# Shaping a minibinder against a mycobacterial polyketide cyclase family protein

The target was a protein from Mycobacterium aquaticum annotated as "polyketide cyclase / dehydrase and lipid transport", or possibly one domain of it. The site combined a helical face rich in basic residues, neighboring strands and a nearby loop.

Target sequence: MIEIGSRKRNLPAPPHVVFHDLVSPRSAGVRSWLHLLDDEVAPDVLERQESGHVVWSSLWPRRVDARITFELRQGGPGGGTDLRWTLTVDEPAPDESLTGHMRKRINTLIHAKLRYTYGQ

Starting binder sequence: SINYEKYLSEEELEEFRRRFREFIEEEAREAEEEGEPEETLEEMLNDPQWYKYFLVDFYRDKYGHDPQ

Structure prediction before any mutation:
């Protein structure tokens, strides 16, 4: 298992709220924040620890071995949640094009879609 | 794959471009602060993958479905 991407971003919501949205990303609301492309599938939550840790199964049928690990920590004096996502795969690593696609999709989903549900 | 640009007005495209620039600038700033830049700001702004992914999400947020 090798790491092929990781990024940290502060989200303007408390860890409990962010955790809930990560373990129930396709809740029965009017619109889910998790807008998947045609070549993506909804993840399963493989592991969870309240307000600390969530592991998703792969979004990509072409790399079912991919895992996305979310680590949550209380934000500093500014508040919110410091969220780090880490993308891992089994060997061999995807080529650069697929690796870039996967990283950019996670960034868009988390740093734009999820983050914007909390307001800017 | 769908060409979402064809289904947006010029006014919607202008709004999209403003939001896209804001998103990319923030992503680049955060990457520099982490000391782990995978791409430069210029590379991100000119990357058709970044553009495409943000555009799909922009359209779906606005209309709630894909174009017909």
């Amino acid at each position: 298992m090798i790491e092929i991407g990781s990024r940290k971003r502060n989200l303007p919501a408390p860890p409990h709220v962010v955790f809930h949205d990560l373990v129930s990303p396709r809740s029965a609301g009017v619109r889910s924040w998790l807008h998947l492309l045609d070549d993506e599938v909804a993840p399963d939550v493989l592991e969870r620890q309240e307000s600390g840790h969530v592991v998703w199964s792969s979004l990509w049928p072409r790399r079912v071995d991919a895992r996305i690990t979310f680590e949550l920590r209380q934000g500093g004096p500014g508040g919110g949640t410091d969220l780090r996502w880490t993308l891992t795969v089994d060997e061999p690593a995807p080529d650069e094009s697929l690796t870039g696609h996967m990283r950019k999709r996670i960034n868009t989903l988390i740093h734009a879609k999820l983050r914007y549900t909390y307001g800017q | 794959s769908i060409n979402y640009e064809k289904y947006l007005s010029e006014e919607e495209l202008e709004e999209f471009r403003r939001r896209f620039r804001e998103f990319i600038e923030e992503e680049a700033r955060e990457a520099e602060e982490e000391g782990e830049p995978e791409e430069t700001l210029e590379e991100m702004l000119n990357d058709p993958q970044w553009y495409k992914y943000f555009l799909v999400d922009f359209y779906r947020d606005k209309y709630g479905h894909d174009p017909q």

All structures and binding effects described here were computed, and none was measured at the bench. The 68-residue starting binder had no reliably modelled position on the target. A script made each variant from the best design so far, which I call the current lead.

## The binder's C-terminal end and the target's His35 loop

The first swap was p.Arg60Gln, in binder helix 3, where the arginine had no contacts that could be assigned with confidence. The prediction was a better binder, and this variant became the current lead. Gln60 rested against target His35. Removing a positive charge near target Lys113 may have helped the helix settle.

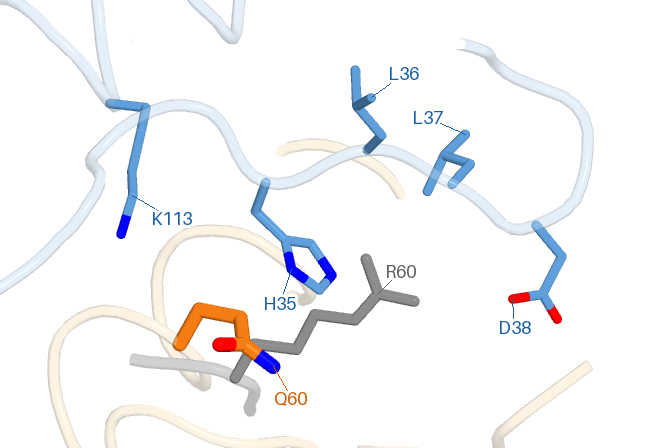
The p.Arg60Gln site with target His35, Leu36, Leu37, Asp38 and Lys113; in close-ups the old side chain is gray, the new one orange and target residues blue. Each close-up shows one of several predicted models, with close polar atoms joined by dashes; the description keeps to bonds found in a majority of the models.

In the binder's tail, p.Asp66Lys replaced an aspartate that only grazed target His35. Judged against the current lead, the modelled hold was looser. Lys66 formed a salt bridge with target Asp38, but binder Gln49 stopped packing against target Lys104. The new ion pair, in a presumably mobile tail, apparently counted for little.

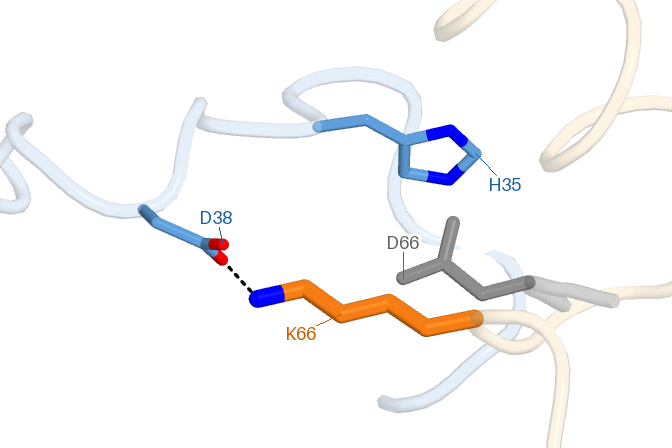
The p.Asp66Lys site with target His35 and Asp38.

With p.Gln60Lys, the glutamine lying against target His35 became a lysine. Predicted affinity was reduced. Lys60 kept that packing and added a hydrogen bond to the backbone of target Leu36, but binder Glu27 lost its hydrogen bond to target Asn107, and binder Asp57 its salt bridge to target Arg105. Both arginine and lysine had now fared worse than glutamine, suggesting that positive charge was unwelcome here.

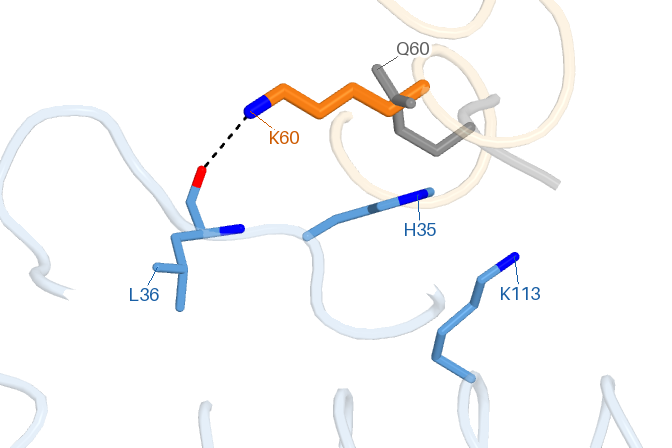
The p.Gln60Lys site with target His35, Leu36 and Lys113.

The swap p.Asp66Tyr put an aromatic ring in place of the aspartate that brushed target His35. The binder was predicted to hold on far more loosely than the current lead, and it no longer had a well-defined position. So faint an original contact did not explain so large an effect.

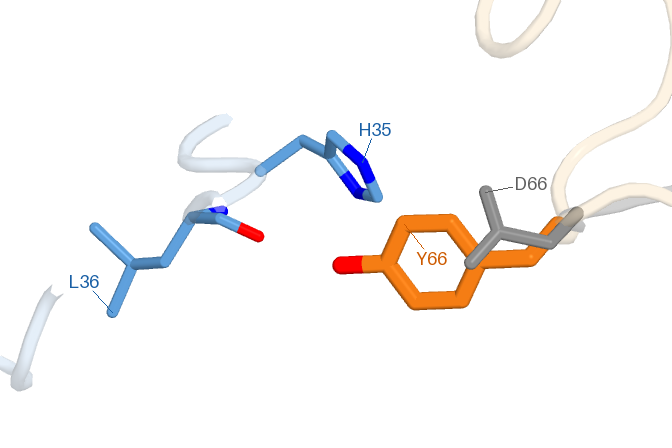
The p.Asp66Tyr variant laid onto the earlier design's pose, with target His35 and Leu36.

## The target's helical face and the binder's flanking residues

Next came p.Tyr53Leu in binder helix 3. The tyrosine had packed against target Leu37, His101, Lys104, Arg105 and Thr108, and hydrogen-bonded to His101. The prediction was a better binder, and the variant took over as the current lead. Leu53 kept the packing on target His101, Lys104 and Arg105. Binder Gln49 gained a hydrogen bond to the backbone of target Ser97, while binder Glu27 lost its bond to target Asn107. The smaller side chain may have let helix 3 seat more comfortably, despite touching less.

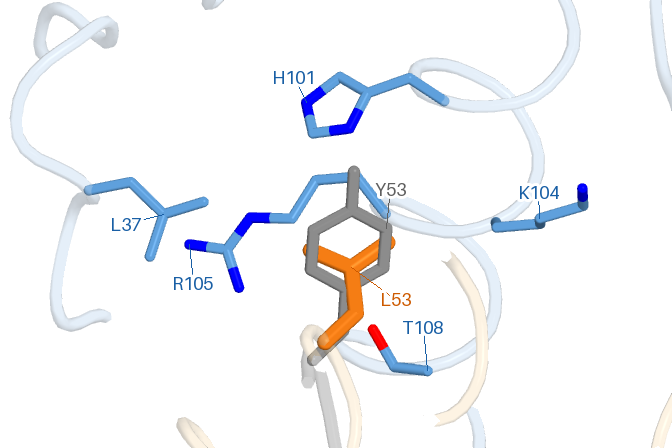
The p.Tyr53Leu site with target Leu37, His101, Lys104, Arg105 and Thr108.

In binder helix 1, p.Phe23Leu removed a ring that lay across target Thr108, His111 and Ala112. Against the current lead, the computed grip was looser. Leu23 made no lasting contact with the target, and binder Phe54 shifted from target Tyr116 to Thr108. Binder Glu27 and Glu34 gained salt bridges to target Arg7, but these apparently could not make up for a side chain too short to cover the patch.

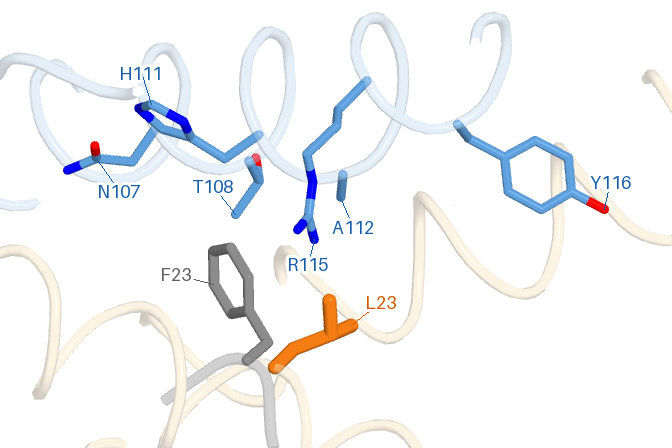
The p.Phe23Leu site with target Thr108, His111, Ala112 and Tyr116.

One turn along, p.Glu27Thr replaced a glutamate that formed a salt bridge with target Arg9 and both hydrogen-bonded to and packed against target His111. Predicted affinity was sharply reduced. Thr27 managed only a hydrogen bond to Arg9, and binder Phe54 came off target Tyr116. Threonine probably lacked both the charge and the reach to link the target's strand to its helix.

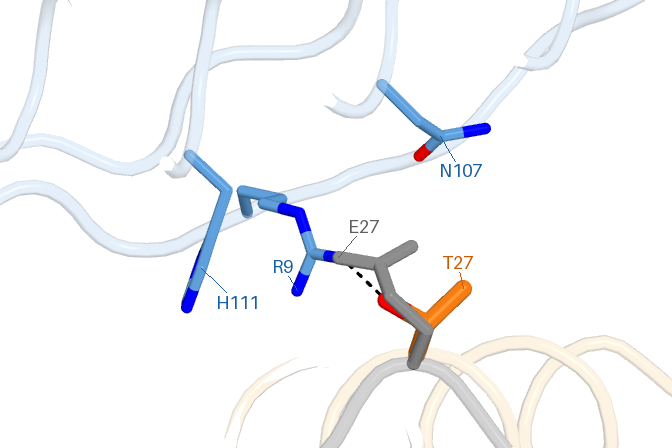
The p.Glu27Thr site with target Arg9, Asn107 and His111.

Out in the tail, p.His65Gly removed a side chain that had no persistent contact with the target. The binder was predicted to hold on about as tightly as the current lead, which stayed in place. Gly65 made no regular contact either, as one would expect of a position outside the interface.

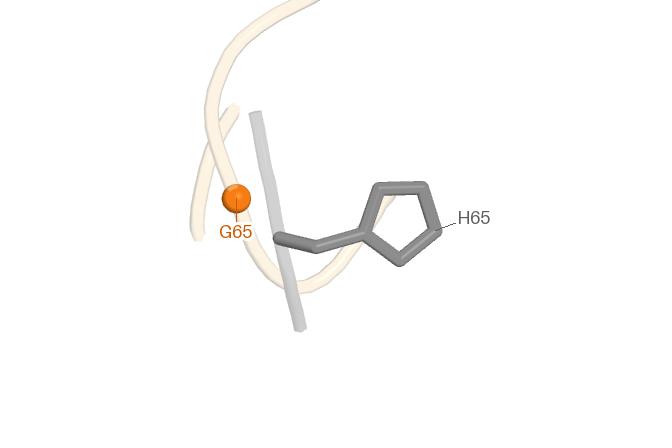
The p.His65Gly site, with no target residue near enough to be drawn.

One variant combined p.Glu26Asp and p.Glu27Asp. Binder Glu26 had paired with target Arg9 and Arg115, and Glu27 with target Arg9 and His111. The prediction was a worse binder. Asp26 lost steady contact, while Asp27 left His111, forming salt bridges with target Arg7 and Arg9 and a hydrogen bond to target Asn107. Binder Glu34 traded its contacts for a salt bridge to target Lys8, and binder Glu36 took over target Arg84. With charge conserved, length was the likely issue, though this variant could not divide the blame.

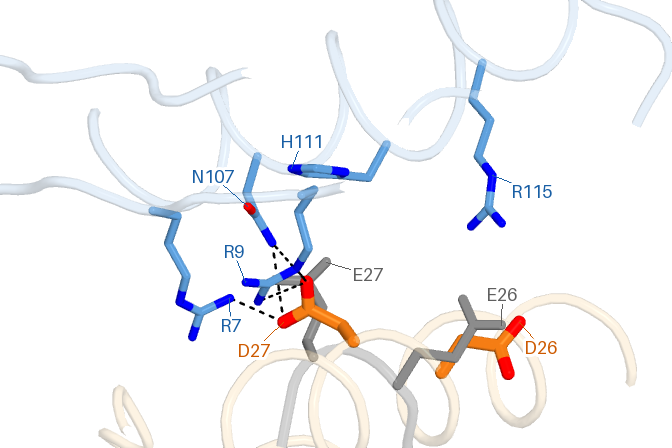
The p.Glu26Asp and p.Glu27Asp sites with target Arg7, Arg9, Asn107, His111 and Arg115.

Another paired p.Phe23Gly with p.Asp57Tyr. Binder Phe23 had covered target Thr108, His111 and Ala112, while Asp57 had formed a salt bridge with target Arg105 and leaned on target Lys113. The modelled hold was looser than the current lead's. Gly23 made no steady contact. Tyr57 hydrogen-bonded to target Arg105 and Thr108 and packed on Thr108, Ala112 and Lys113, and binder Glu30 replaced Glu27 at target His111. Losing the phenylalanine was a plausible cost, but neither swap was tested alone.

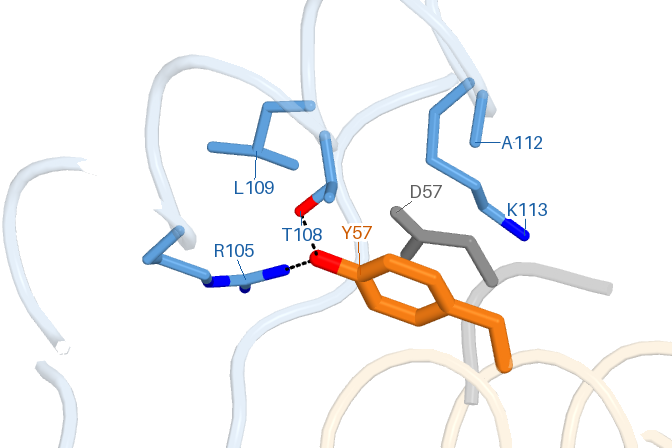
The p.Asp57Tyr site with target Arg105, Thr108, Leu109, Ala112 and Lys113.

## The target's basic residues and the helices facing them

In the loop after binder helix 1, p.Glu38Asp shortened a glutamate that paired with target Arg103. Predicted affinity was essentially unchanged, and the swap was not kept. Asp38 paired with target Arg7 instead, so one salt bridge seems simply to have stood in for another.

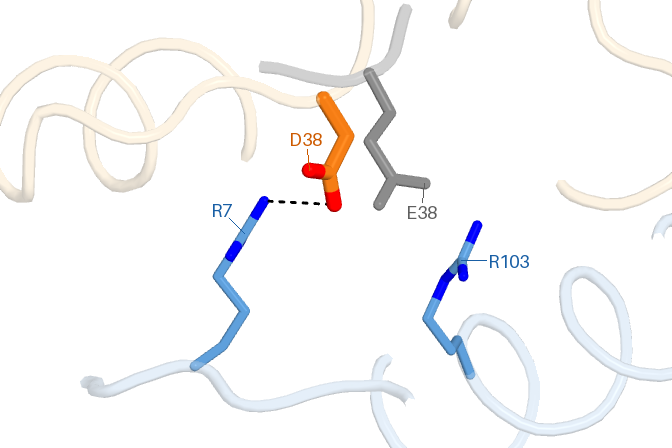
The p.Glu38Asp site with target Arg7 and Arg103.

The swaps p.Gln49Tyr and p.Leu53Tyr came together in helix 3. Binder Gln49 had hydrogen-bonded to target Lys104 and the Ser97 backbone and packed on target His101 and Lys104; Leu53 had packed on target His101, Lys104 and Arg105. The binder was predicted to hold on far more loosely than the current lead, and no reliable placement remained. An earlier lead had docked with Tyr53 and differed from this variant only at position 49. That pointed to Tyr49, perhaps because two rings a turn apart crowded the target helix.

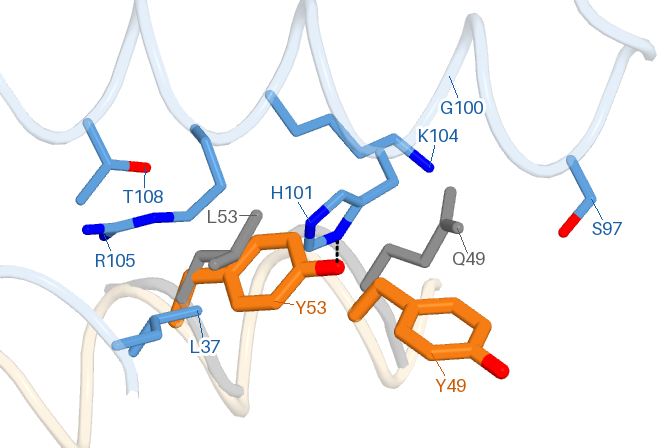
The p.Gln49Tyr and p.Leu53Tyr sites with target Ser97, Gly100, His101, Lys104 and Arg105.

Then p.Gln49Asp was combined with p.Asp61Gly. Binder Gln49 had engaged target Ser97, His101 and Lys104, and Asp61 had packed against target Lys113 and formed a salt bridge with it. The prediction was a worse binder. Asp49 kept only the packing on Lys104, Gly61 scarcely reached Lys113, and binder Glu27 stopped packing on target His111, although binder Glu26 and Asp57 gained some packing. Either swap could have been responsible, since each gave up polar contacts and glycine also tends to weaken helices.

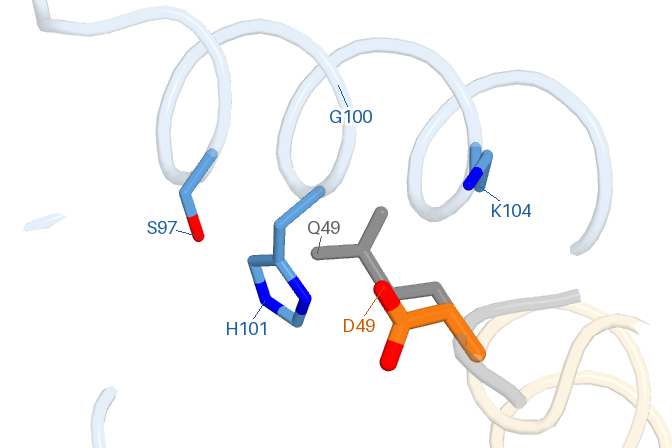
The p.Gln49Asp site with target Ser97, Gly100, His101 and Lys104.

With p.Phe23Ile, a branched side chain replaced the ring over target Thr108, His111 and Ala112. Judged against the current lead, the computed hold was much looser. Ile23 reached only His111. Binder Trp50 came off target Thr108, and binder Phe54 again moved there from target Tyr116. As with leucine, hydrophobicity alone seemed insufficient, and branching close to the backbone may have further disturbed the neighboring aromatics.

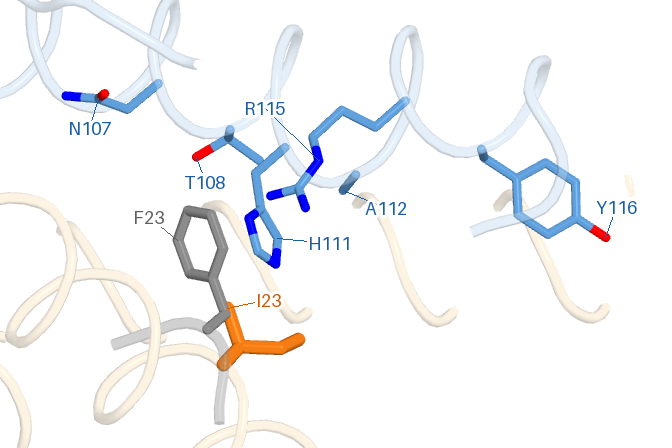
The p.Phe23Ile site with target Asn107, Thr108, His111, Ala112 and Tyr116.

The swap p.Asp57Leu replaced the aspartate that paired with target Arg105 and lay against target Lys113. Predicted affinity was reduced. Leu57 packed on target Thr108 and Lys113, the salt bridge was gone, and binder Phe54 lost target Tyr116. The leucine's bulk may have nudged helix 3 out of position, though this variant could not separate size from charge.

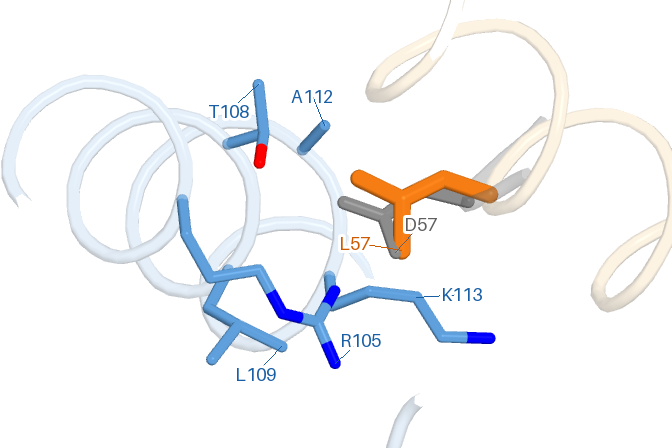
The p.Asp57Leu site with target Arg105, Thr108, Leu109, Ala112 and Lys113.

Tested alone, p.Glu27Asp shortened the glutamate spanning target Arg9 and His111. The binder was expected to hold on more loosely than the current lead. Asp27 formed salt bridges with target Arg7 and Arg9 and hydrogen bonds to Arg9 and Asn107, but gave up His111. Binder Glu34 and Glu36 rearranged just as in the double aspartate variant, so this swap was enough to cause that shift. Reaching His111 apparently mattered more than collecting salt bridges.

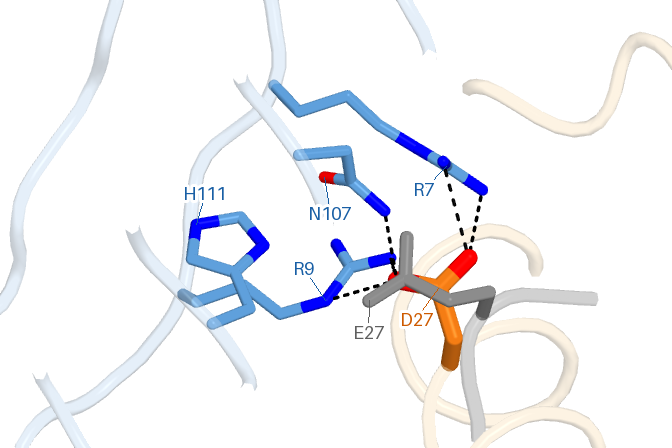
The p.Glu27Asp site with target Arg7, Arg9, Asn107 and His111.

## The binder's loops and the edges of the site

One variant joined p.Glu36Lys with p.Asp57Ala. Binder Glu36 had hydrogen-bonded through its backbone to target Arg7, and Asp57 had contacted target Arg105 and Lys113. The prediction was a much better binder, and it became the current lead.

Lys36 kept the backbone bond, packed on Arg7 and hydrogen-bonded to the backbone of target Ser6, despite sitting near the like charges of target Arg7 and Arg84. Ala57 only brushed target Thr108, Ala112 and Lys113. Binder Glu38 paired with target Arg7, which binder Glu34 no longer packed against, and binder Asp61 gained packing on target Tyr116 while losing its salt bridge to Lys113. A better fit along the strand, a less crowded helix 3, or both could have explained the gain; neither swap was isolated.

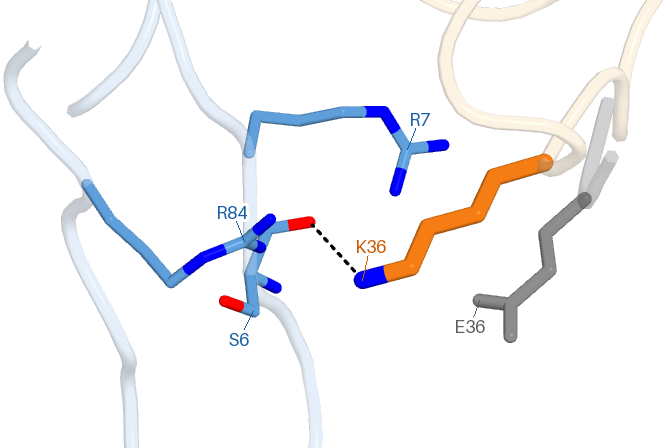
The p.Glu36Lys site with target Ser6, Arg7 and Arg84.

The swap p.Gly64Ser added a side chain where the binder's tail just skimmed target His35. Against the current lead, the modelled hold was looser. Ser64 made no lasting contact, binder Ala57 packed on target Lys113, and binder Glu38 lost its salt bridge to target Arg7. The local contacts offered little explanation, though glycine may have allowed a backbone turn that serine disfavors.

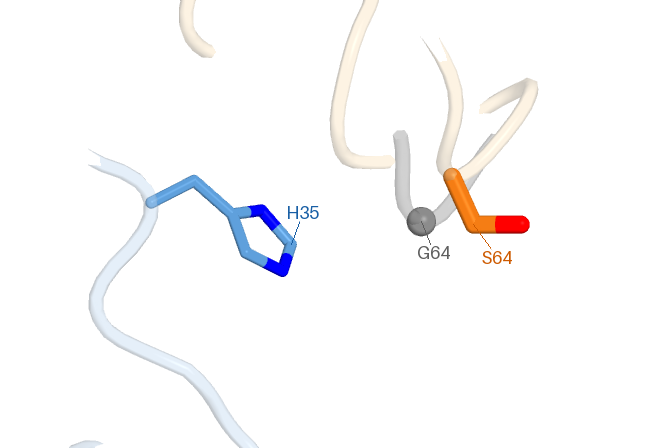
The p.Gly64Ser site with target His35.

## What the target wants from a binder

The best design carried p.Glu36Lys, p.Tyr53Leu, p.Asp57Ala and p.Arg60Gln. It was predicted to bind far better than the start, with a confidently modelled interface.

Final binder sequence: SINYEKYLSEEELEEFRRRFREFIEEEAREAEEEGKPEETLEEMLNDPQWYKLFLVAFYQDKYGHDPQ

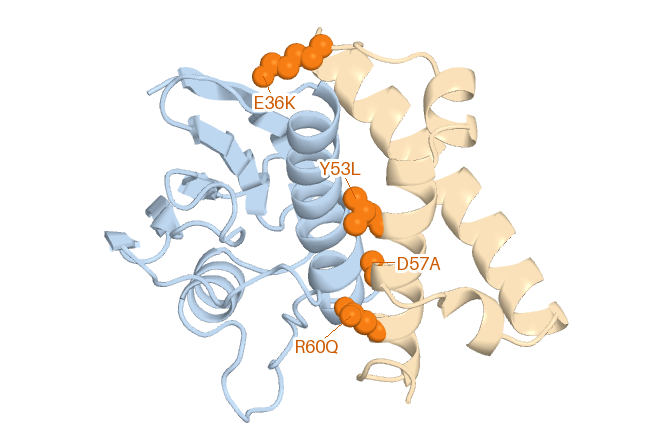
The whole final complex, with the target pale blue, the binder pale orange and side chains that differ from the start as orange spheres.

The predictions favored a nonpolar center on the target's helical face. Binder Phe23 covered target Thr108, His111 and Ala112, where smaller aliphatic residues fell short, and position 53 did better with leucine than tyrosine. Binder Trp50 lay on target Lys104, Asn107 and Thr108, Phe54 on Ala112 and Tyr116, and Val56 on Leu37, though these were never varied.

Around that center, the predictions favored acids long enough to reach their partners, most clearly binder Glu27 between target Arg9 and His111. Binder Glu26, Glu34, Glu38 and Asp47 also paired with basic target residues. Neutral glutamines suited binder position 49, against target Ser97, His101 and Lys104, and position 60, against target His35. Lysine at binder position 36 and alanine at 57 were favored as a pair.

The predictions argued against shortening binder residues 23 or 27, placing tyrosine at 49 or leucine at 57, putting positive charge at 60, and replacing Gly64 or Asp66 with the residues tried. An added salt bridge or hydrogen bond was no guarantee of tighter predicted binding, particularly when established contacts slipped elsewhere.